Researcher: The target is the ribosomal protein L7/L12 C-terminal domain-containing protein from Parvularculaceae.
Target sequence: MFDFDPTGGWLALAAVAYVAFMIGRMSAAKGETAGEREMRRMQEEQAAEDAFASLSPSVQADVDQLLAEKKIIEAVKVIRENTGKGLKESKDVVDQRRKQFAS
Starting design: SIPGLIADRAATAALDVAVDPNIPVKEKQVRVKGYSDLFKKNQALAKKQGVADAEMEFIDSLGPIMQDIVDYVNKKAAEEAAANQ

Backbone model:
Amino acid sequence: MFDFDPTGGWLALAAVAYVAFMIGRMSAAKGETAGEREMRRMQEEQAAEDAFASLSPSVQADVDQLLAEKKIIEAVKVIRENTGKGLKESKDVVDQRRKQFAS
Amino acid sequence: SIPGLIADRAATAALDVAVDPNIPVKEKQVRVKGYSDLFKKNQALAKKQGVADAEMEFIDSLGPIMQDIVDYVNKKAAEEAAANQ
């Protein structure tokens, strides 16, 4: 019979998610050339663009309004809630969208 | 790495505290400051341990996010203090 503390369960899930995420990144970066590093960065930018594009129009409008008001942290919260992505990935979505506004 | 995991969880916990409408802003400041200190400590440990470049880049990318969270909470605290005058 397992005694699981619900708080401990969340930490264990977070640890597993981090390890899996890092194994993927470390494998890609092993012996990585400058060209491979640039390709990885471009793939991350494309993934951020795709994640924003997959949001409903109403969520996209909410995020755009928050960014227009320079409420970056609230925009990151909205992205996390609507995508389930981790903190860095959600910030990447916000950052990529901010670049699109600036251009 | 263990320092990288802790840094990631600290920054994530800080965001969760900062945006939680049920946490008083003074408590937000204390907890977010604690998570910021924990993040910085483990960021430095990961660098000292020489973790892989990809992990170090990931951890370093969280730094600006952590600072934005700190700034957000401090701004809310200043606004609330002014409203309570």
């Amino acid at each position: 019979m397992f005694d699981f503390d619900p708080t401990g369960g969340w930490l264990a899930l977070a640890a597993v998610a981090y390890v899996a995420f890092m194994i993927g990144r470390m494998s890609a970066a092993k012996g990585e050339t400058a060209g491979e590093r640039e390709m990885r960065r471009m793939q991350e930018e494309q993934a951020a663009e795709d994640a924003f594009a997959s949001l409903s129009p109403s969520v996209q409008a909410d995020v755009d309004q928050l960014l227009a008001e320079k409420k970056i942290i609230e925009a990151v919260k909205v992205i996390r809630e609507n995508t389930g992505k981790g903190l860095k990935e959600s910030k990447d979505v916000v950052d990529q969208r901010r670049k699109q506004f600036a251009s | 790495s263990i320092p990288g995991l802790i840094a990631d969880r600290a920054a994530t916990a800080a965001l969760d505290v900062a945006v939680d409408p049920n946490i008083p802003v003074k408590e937000k400041q204390v907890r977010v400051k604690g998570y910021s200190d924990l993040f910085k400590k483990n960021q430095a440990l990961a660098k000292k341990q020489g973790v892989a470049d990809a992990e170090m880049e990931f951890i370093d990318s969280l730094g600006p996010i952590m600072q934005d969270i700190v700034d957000y909470v401090n701004k809310k605290a200043a606004e609330e203090a002014a409203a309570n005058q």
Both the structures and the verdicts on binding here come from computation; nothing has been measured.

Researcher: The starting design is the current lead, so take A11L first. Ala11 sits in the binder's helix 1 and only grazes the target's Leu87. How would the affinity compare with this one replacement?

Modeller: Much lower than the current lead's, by prediction, so the lead stays as it is. The model can't place Leu11 against the target with any confidence, so there are no new contacts to read. A likely reason is size: leucine is much bulkier than alanine, and this spot may lack the room.

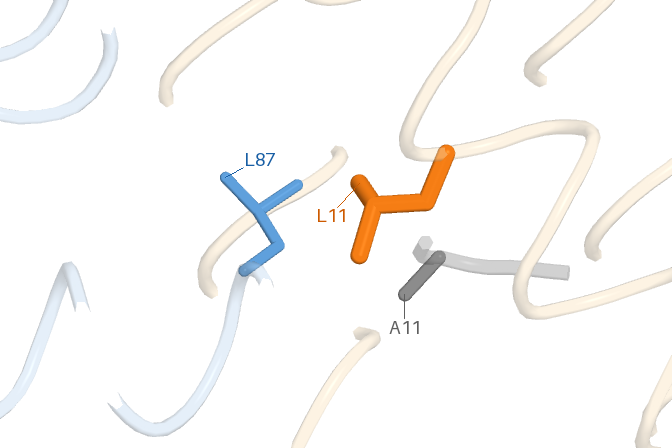
The A11L replacement, with the old side chain in gray, the new one in orange and the target's Leu87 in blue. Only one of the repeated predictions is pictured each time, with dashes for its possible hydrogen bonds; the discussion ignores those that don't recur across predictions.

Researcher: Next is F58Y, in helix 3. Phe58 packs against the target's Tyr18, Phe21, Met22 and Lys88. Should I prioritize this replacement?

Modeller: There's no particular reason to. Predicted binding is about the same, and the current lead is kept. Tyr58 holds all four of those contacts and adds Arg25, while the binder's Val19 picks up packing on the target's Ile73. Tyrosine is phenylalanine plus a hydroxyl, so the aromatic ring probably does the same job in both.

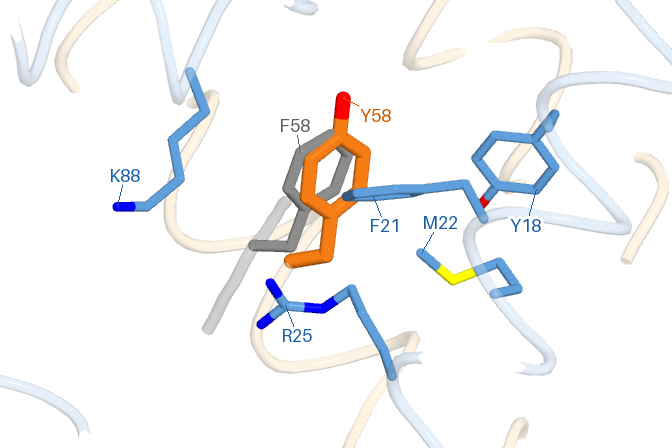
The F58Y replacement beside the target's Tyr18, Phe21, Met22, Arg25 and Lys88.

Researcher: The next design carries two replacements, L15F in helix 1 and A52L in the loop before helix 3. Leu15 packs on the target's Arg80 and Leu87, and Ala52 on its Met26. Does the pair count as a gain of binding?

Modeller: Yes, the prediction is a gain, and this design becomes the current lead. Phe15 keeps Arg80 and Leu87 and also reaches the target's Ile73, Val76 and Lys77. Leu52 still packs on Met26. Elsewhere, Val19 gains a backbone hydrogen bond to the target's Lys77, while Leu62 loses its packing on Lys88. The larger aromatic side chain at 15 may account for the gain, since its contacts grow most, but the two replacements were never separated.

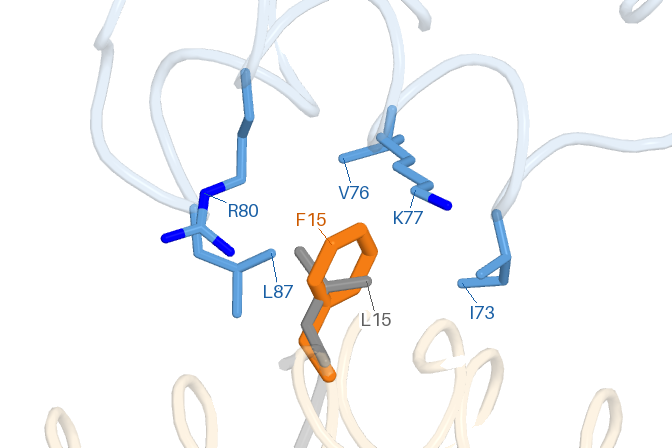
The L15F replacement beside the target's Ile73, Val76, Lys77, Arg80 and Leu87.

Researcher: Now I59W, in helix 3. Ile59 barely meets the target's Tyr18. What happens to affinity when tryptophan goes in?

Modeller: It is predicted to fall, so the current lead stands. Trp59 finds no steady contact with the target. Glu55 also loses its hydrogen bond to Tyr18 and its packing there, and Val19 loses its backbone hydrogen bond to Lys77. My inference is that tryptophan's bulk disturbs its surroundings without earning a contact in return.

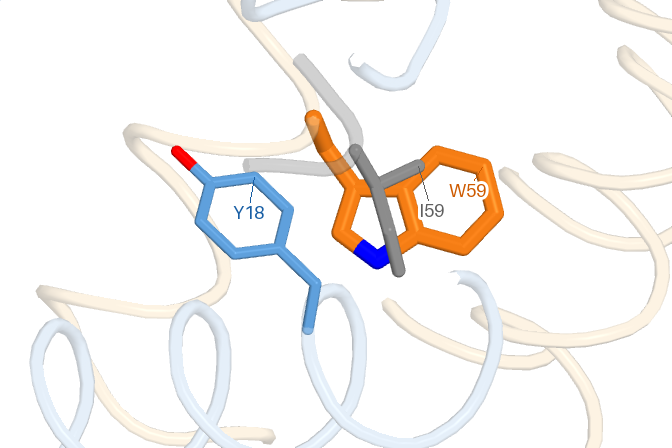
The I59W replacement near the target's Tyr18.

Researcher: Then L5Q, near the start of helix 1. Leu5 packs on the target's Ala15 and Tyr18. How would affinity compare after that replacement?

Modeller: Higher than the reference, according to the model, and this design is the new current lead. The contacts don't explain it well. Gln5 has no steady contact with the target, and the whole pose shifts. Asp8 lets go of Tyr18, Glu55 loses its hydrogen bond to Tyr18, and Val19 loses its backbone hydrogen bond to Lys77. In exchange, Leu62 packs on the target's Lys88 again. One possibility is that a polar side chain is simply more at ease than leucine where it ends up facing water.

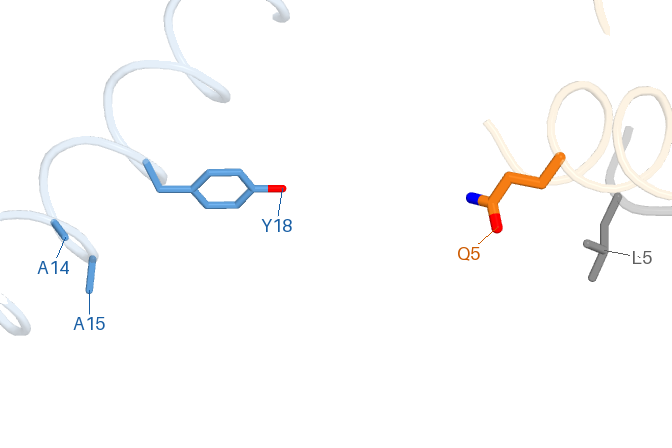
The L5Q replacement with the target's Ala14, Ala15 and Tyr18.

Researcher: The next design has two replacements again: A11N in helix 1 and D68Y in helix 3. In the current lead, Ala11 only brushes the target's Leu87, and Asp68 only brushes Ile73 and Lys91. Should I prioritize it?

Modeller: No, put it low on the list. Predicted binding drops a long way, and the current lead remains. Asn11 still just brushes Leu87, whereas Tyr68 now packs on Ile73 and Lys91. So contact increases at 68 while the prediction gets much worse, and the contacts don't say why. Position 11 is a suspect, because A11L also did badly there, but this design can't assign the blame to either replacement.

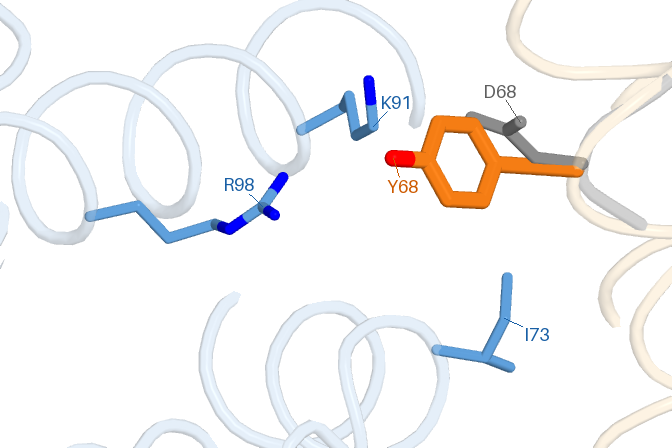
The D68Y replacement, with the old binder laid onto the new pose, beside the target's Ile73, Lys91 and Arg98.

Researcher: E57R comes next, in helix 3. Glu57 forms a salt bridge with the target's Arg40, though it also lies near the target's Glu32, which has the same charge. Is arginine a gain-of-binding replacement?

Modeller: No, it is predicted to lose binding, and the current lead is unchanged. The salt bridge is gone, and Arg57 now sits close to Arg40, positive beside positive. Repulsion between those like charges is the probable cause.

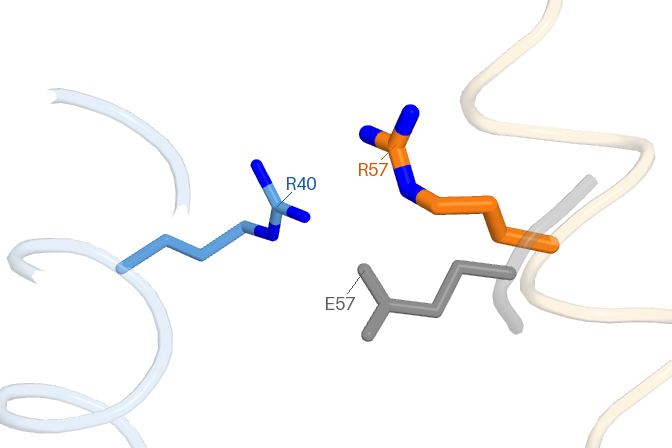
The E57R replacement beside the target's Arg40.

Researcher: Same position, different chemistry: E57F. The starting point is again Glu57, with its salt bridge to Arg40 and its like-charged neighbor Glu32. What happens to affinity?

Modeller: It holds about steady in the prediction, so the current lead carries on. Phe57 barely touches Arg40. Losing the salt bridge therefore seems affordable here, perhaps because the awkward closeness to Glu32 goes with it. Set beside E57R, this suggests that the arginine's positive charge does the harm, more than the missing glutamate.

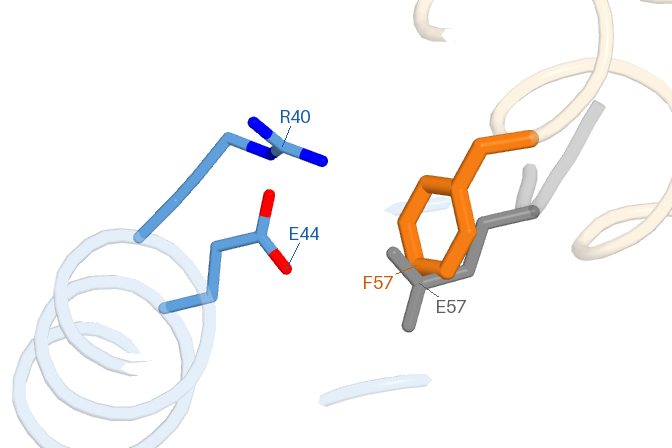
The E57F replacement with the target's Arg40 and Glu44.

Researcher: Now a pair in helix 1, A10L with T12V. Ala10 has no steady contact with the target, and Thr12 just grazes its Arg80 and Leu87. How would the affinity compare?

Modeller: Comparable, as far as the model can tell, and the current lead stays. Leu10 still has no steady contact. Val12 packs on Leu87, a sensible match of two apolar side chains, yet the prediction doesn't move. Perhaps the extra contact is too small to matter, though an effect from one replacement could also be hiding an opposite effect from the other.

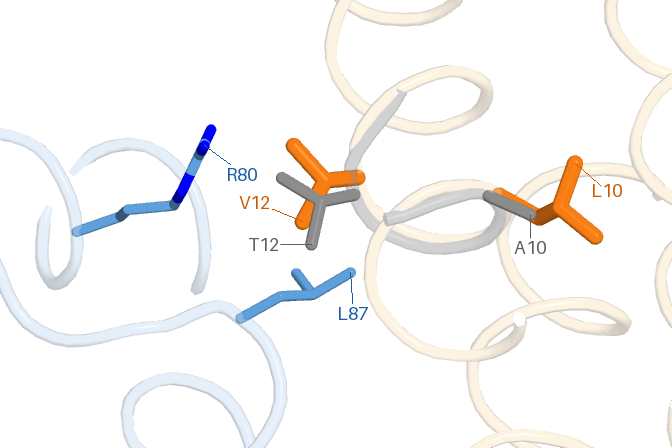
The A10L and T12V replacements near the target's Arg80 and Leu87.

Researcher: Take D53Q, at the start of helix 3. Asp53 packs on the target's Glu32 and hydrogen-bonds to that residue's backbone, even though the two side chains carry the same charge. Should I prioritize glutamine?

Modeller: No particular reason to: binding is predicted to be roughly unchanged, and the current lead is kept. Gln53 only skims Glu32 and Arg37, while the binder's Glu57 gains a salt bridge with Arg37. Glutamine gives up the hydrogen bond but also removes a negative charge from beside Glu32, so the losses and gains may roughly cancel.

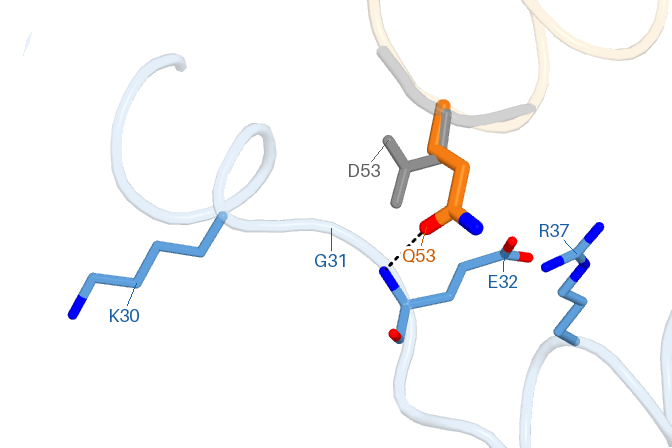
The D53Q replacement beside the target's Lys30, Gly31, Glu32 and Arg37.

Researcher: Two loop replacements together now, V51D and L52Y. Val51 lightly touches the target's Lys30, and Leu52 lightly touches Arg25 and Lys30. Would this be a gain of binding?

Modeller: No, the predicted result is a loss, and the current lead holds. Asp51 makes no steady contact, and Tyr52 packs on the target's Ala29. An aspartate near Lys30 might look attractive on charge grounds, but no salt bridge forms. The contacts leave the loss largely unexplained, and it can't be pinned on either replacement.

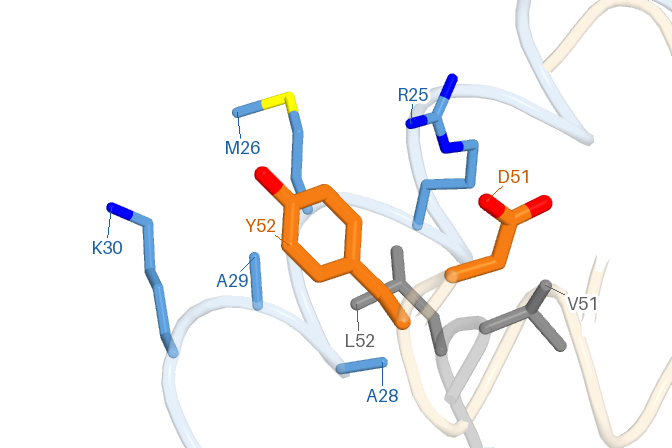
The V51D and L52Y replacements with the target's Arg25, Met26, Ala28, Ala29 and Lys30.

Researcher: S61D, in helix 3. Ser61 packs on the target's Lys88. What happens to affinity with aspartate there?

Modeller: Affinity is predicted to rise, and this design takes over as the current lead. Asp61 still packs on Lys88 and now forms salt bridges with both Lys88 and Arg41. Nearby, Glu57 also comes to pack on Arg41. The likely reason is charge: a negative side chain has been placed between two positive ones.

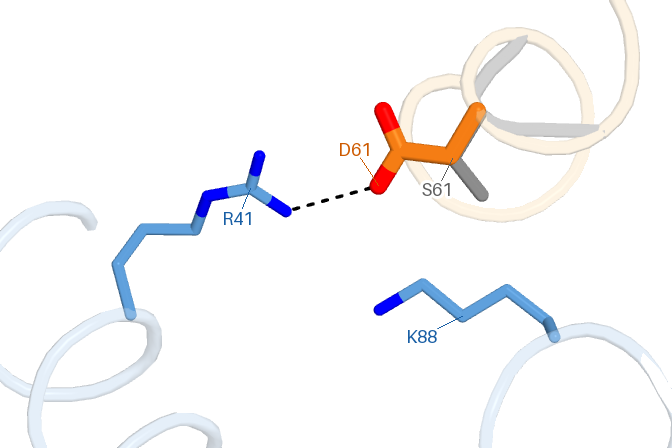
The S61D replacement, with the old binder laid onto the new pose, beside the target's Arg41 and Lys88.

Researcher: Next, I69R, further along helix 3. Ile69 has only light contact with the target's Ile73 and Leu87. How would the affinity compare?

Modeller: Much lower, the model predicts, so the current lead stays. Arg69 does pack on Ile73, and Leu52 and Phe58 pick up packing on Ala28 and Glu89. But Phe15 loses its packing on Arg80, Tyr72 loses Ile73, and Asp68 loses its salt bridge with Lys91. A long, charged side chain probably fits poorly in this apolar spot and upsets its neighbors.

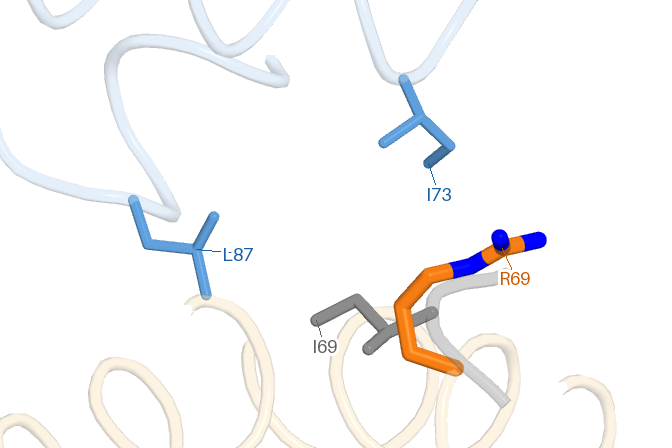
The I69R replacement beside the target's Ile73 and Leu87.

Researcher: D68K, one position back. In the current lead, Asp68 has a salt bridge with the target's Lys91. Should lysine be prioritized?

Modeller: Nothing argues for it. Predicted binding is about level, and the current lead is retained. Lys68 just skims the target's Ile72 and Ile73, and the salt bridge is gone. That bridge probably contributes little, perhaps because it sits toward the edge of the interface.

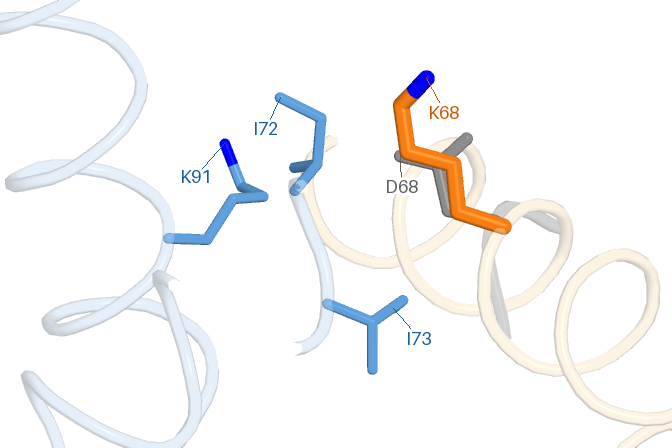
The D68K replacement with the target's Ile72, Ile73 and Lys91.

Researcher: Then L62K, also in helix 3. Leu62 packs on the target's Lys88. Is lysine a gain-of-binding replacement?

Modeller: No, it is predicted to lose a great deal of binding, and the current lead stays. Lys62 has no steady contact, and the pose shifts. Gln5, Leu52 and Glu55 find packing on Tyr18, Met26 and Met22, while Ala54 loses Arg40 and Glu57 loses Arg41. The simplest reading is that an apolar contact has been swapped for a positive charge facing a positively charged patch.

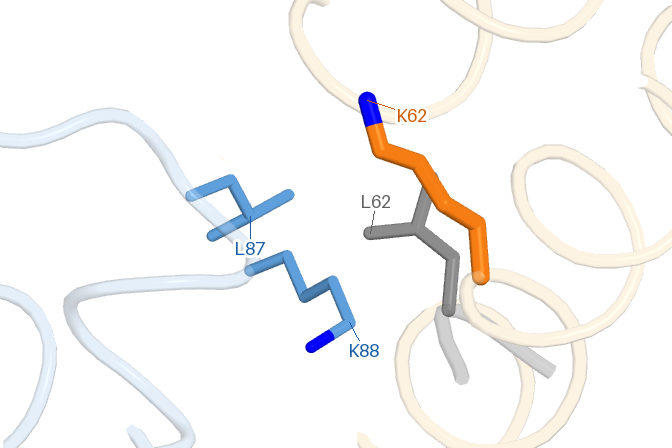
The L62K replacement beside the target's Leu87 and Lys88.

Researcher: And I69M, with Ile69 again lightly touching the target's Ile73 and Leu87. What happens to affinity?

Modeller: It is expected to fall, though not as far as with I69R, and the current lead stands. Met69 keeps the same two light contacts. Asp68 loses its salt bridge with Lys91, but D68K lost that too at no predicted cost, so the contacts don't really explain this drop.

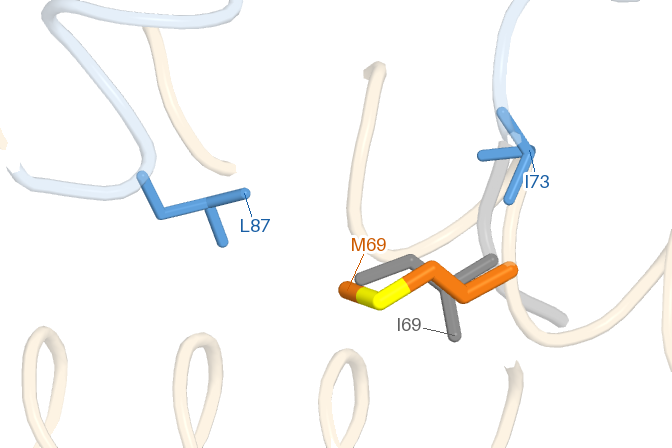
The I69M replacement beside the target's Ile73 and Leu87.

Researcher: Which design is best overall, then?

Modeller: The one from S61D, which carries L5Q, L15F, A52L and S61D. It is predicted to bind far better than the starting design, and its modelled interface is confident.
Final design: SIPGQIADRAATAAFDVAVDPNIPVKEKQVRVKGYSDLFKKNQALAKKQGVLDAEMEFIDDLGPIMQDIVDYVNKKAAEEAAANQ

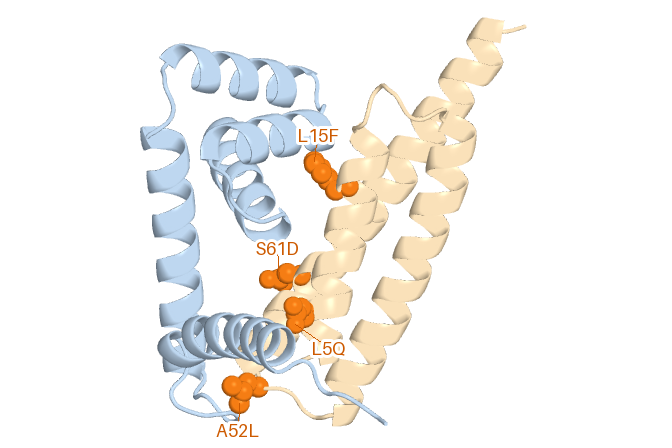
The whole final complex, with the target in pale blue, the binder in pale orange and the side chains that differ from the start as orange spheres.

Researcher: What does this target want from a binder?

Modeller: The predictions favor two helices meeting a surface that is greasy in places and strongly positive around them.

On helix 1, position 15 is the apolar anchor. Phenylalanine there covers the target's Ile73, Val76, Lys77, Arg80 and Leu87, though its gain came together with A52L. Asp16, never varied, pairs with Arg80. Keep position 11 small: leucine is predicted to do badly, and asparagine did too, alongside D68Y. Position 5 favors glutamine over leucine, for reasons the contacts don't show.

On helix 3, position 58 wants an aromatic, and Phe or Tyr will do. Position 62 wants an apolar side chain, and position 69 favors isoleucine over methionine or arginine. Position 61 wants a negative charge to meet Arg41 and Lys88. Position 57 tolerates glutamate or phenylalanine but not arginine, and position 68 accepts aspartate or lysine.

What to avoid is positive charge facing the target's arginines and lysines, especially at 57 and 62, and bulk that earns no contact, as with tryptophan at 59. More contact alone is no guarantee either: Arg69 packs on the target more than Ile69 does, and is still predicted to bind much worse.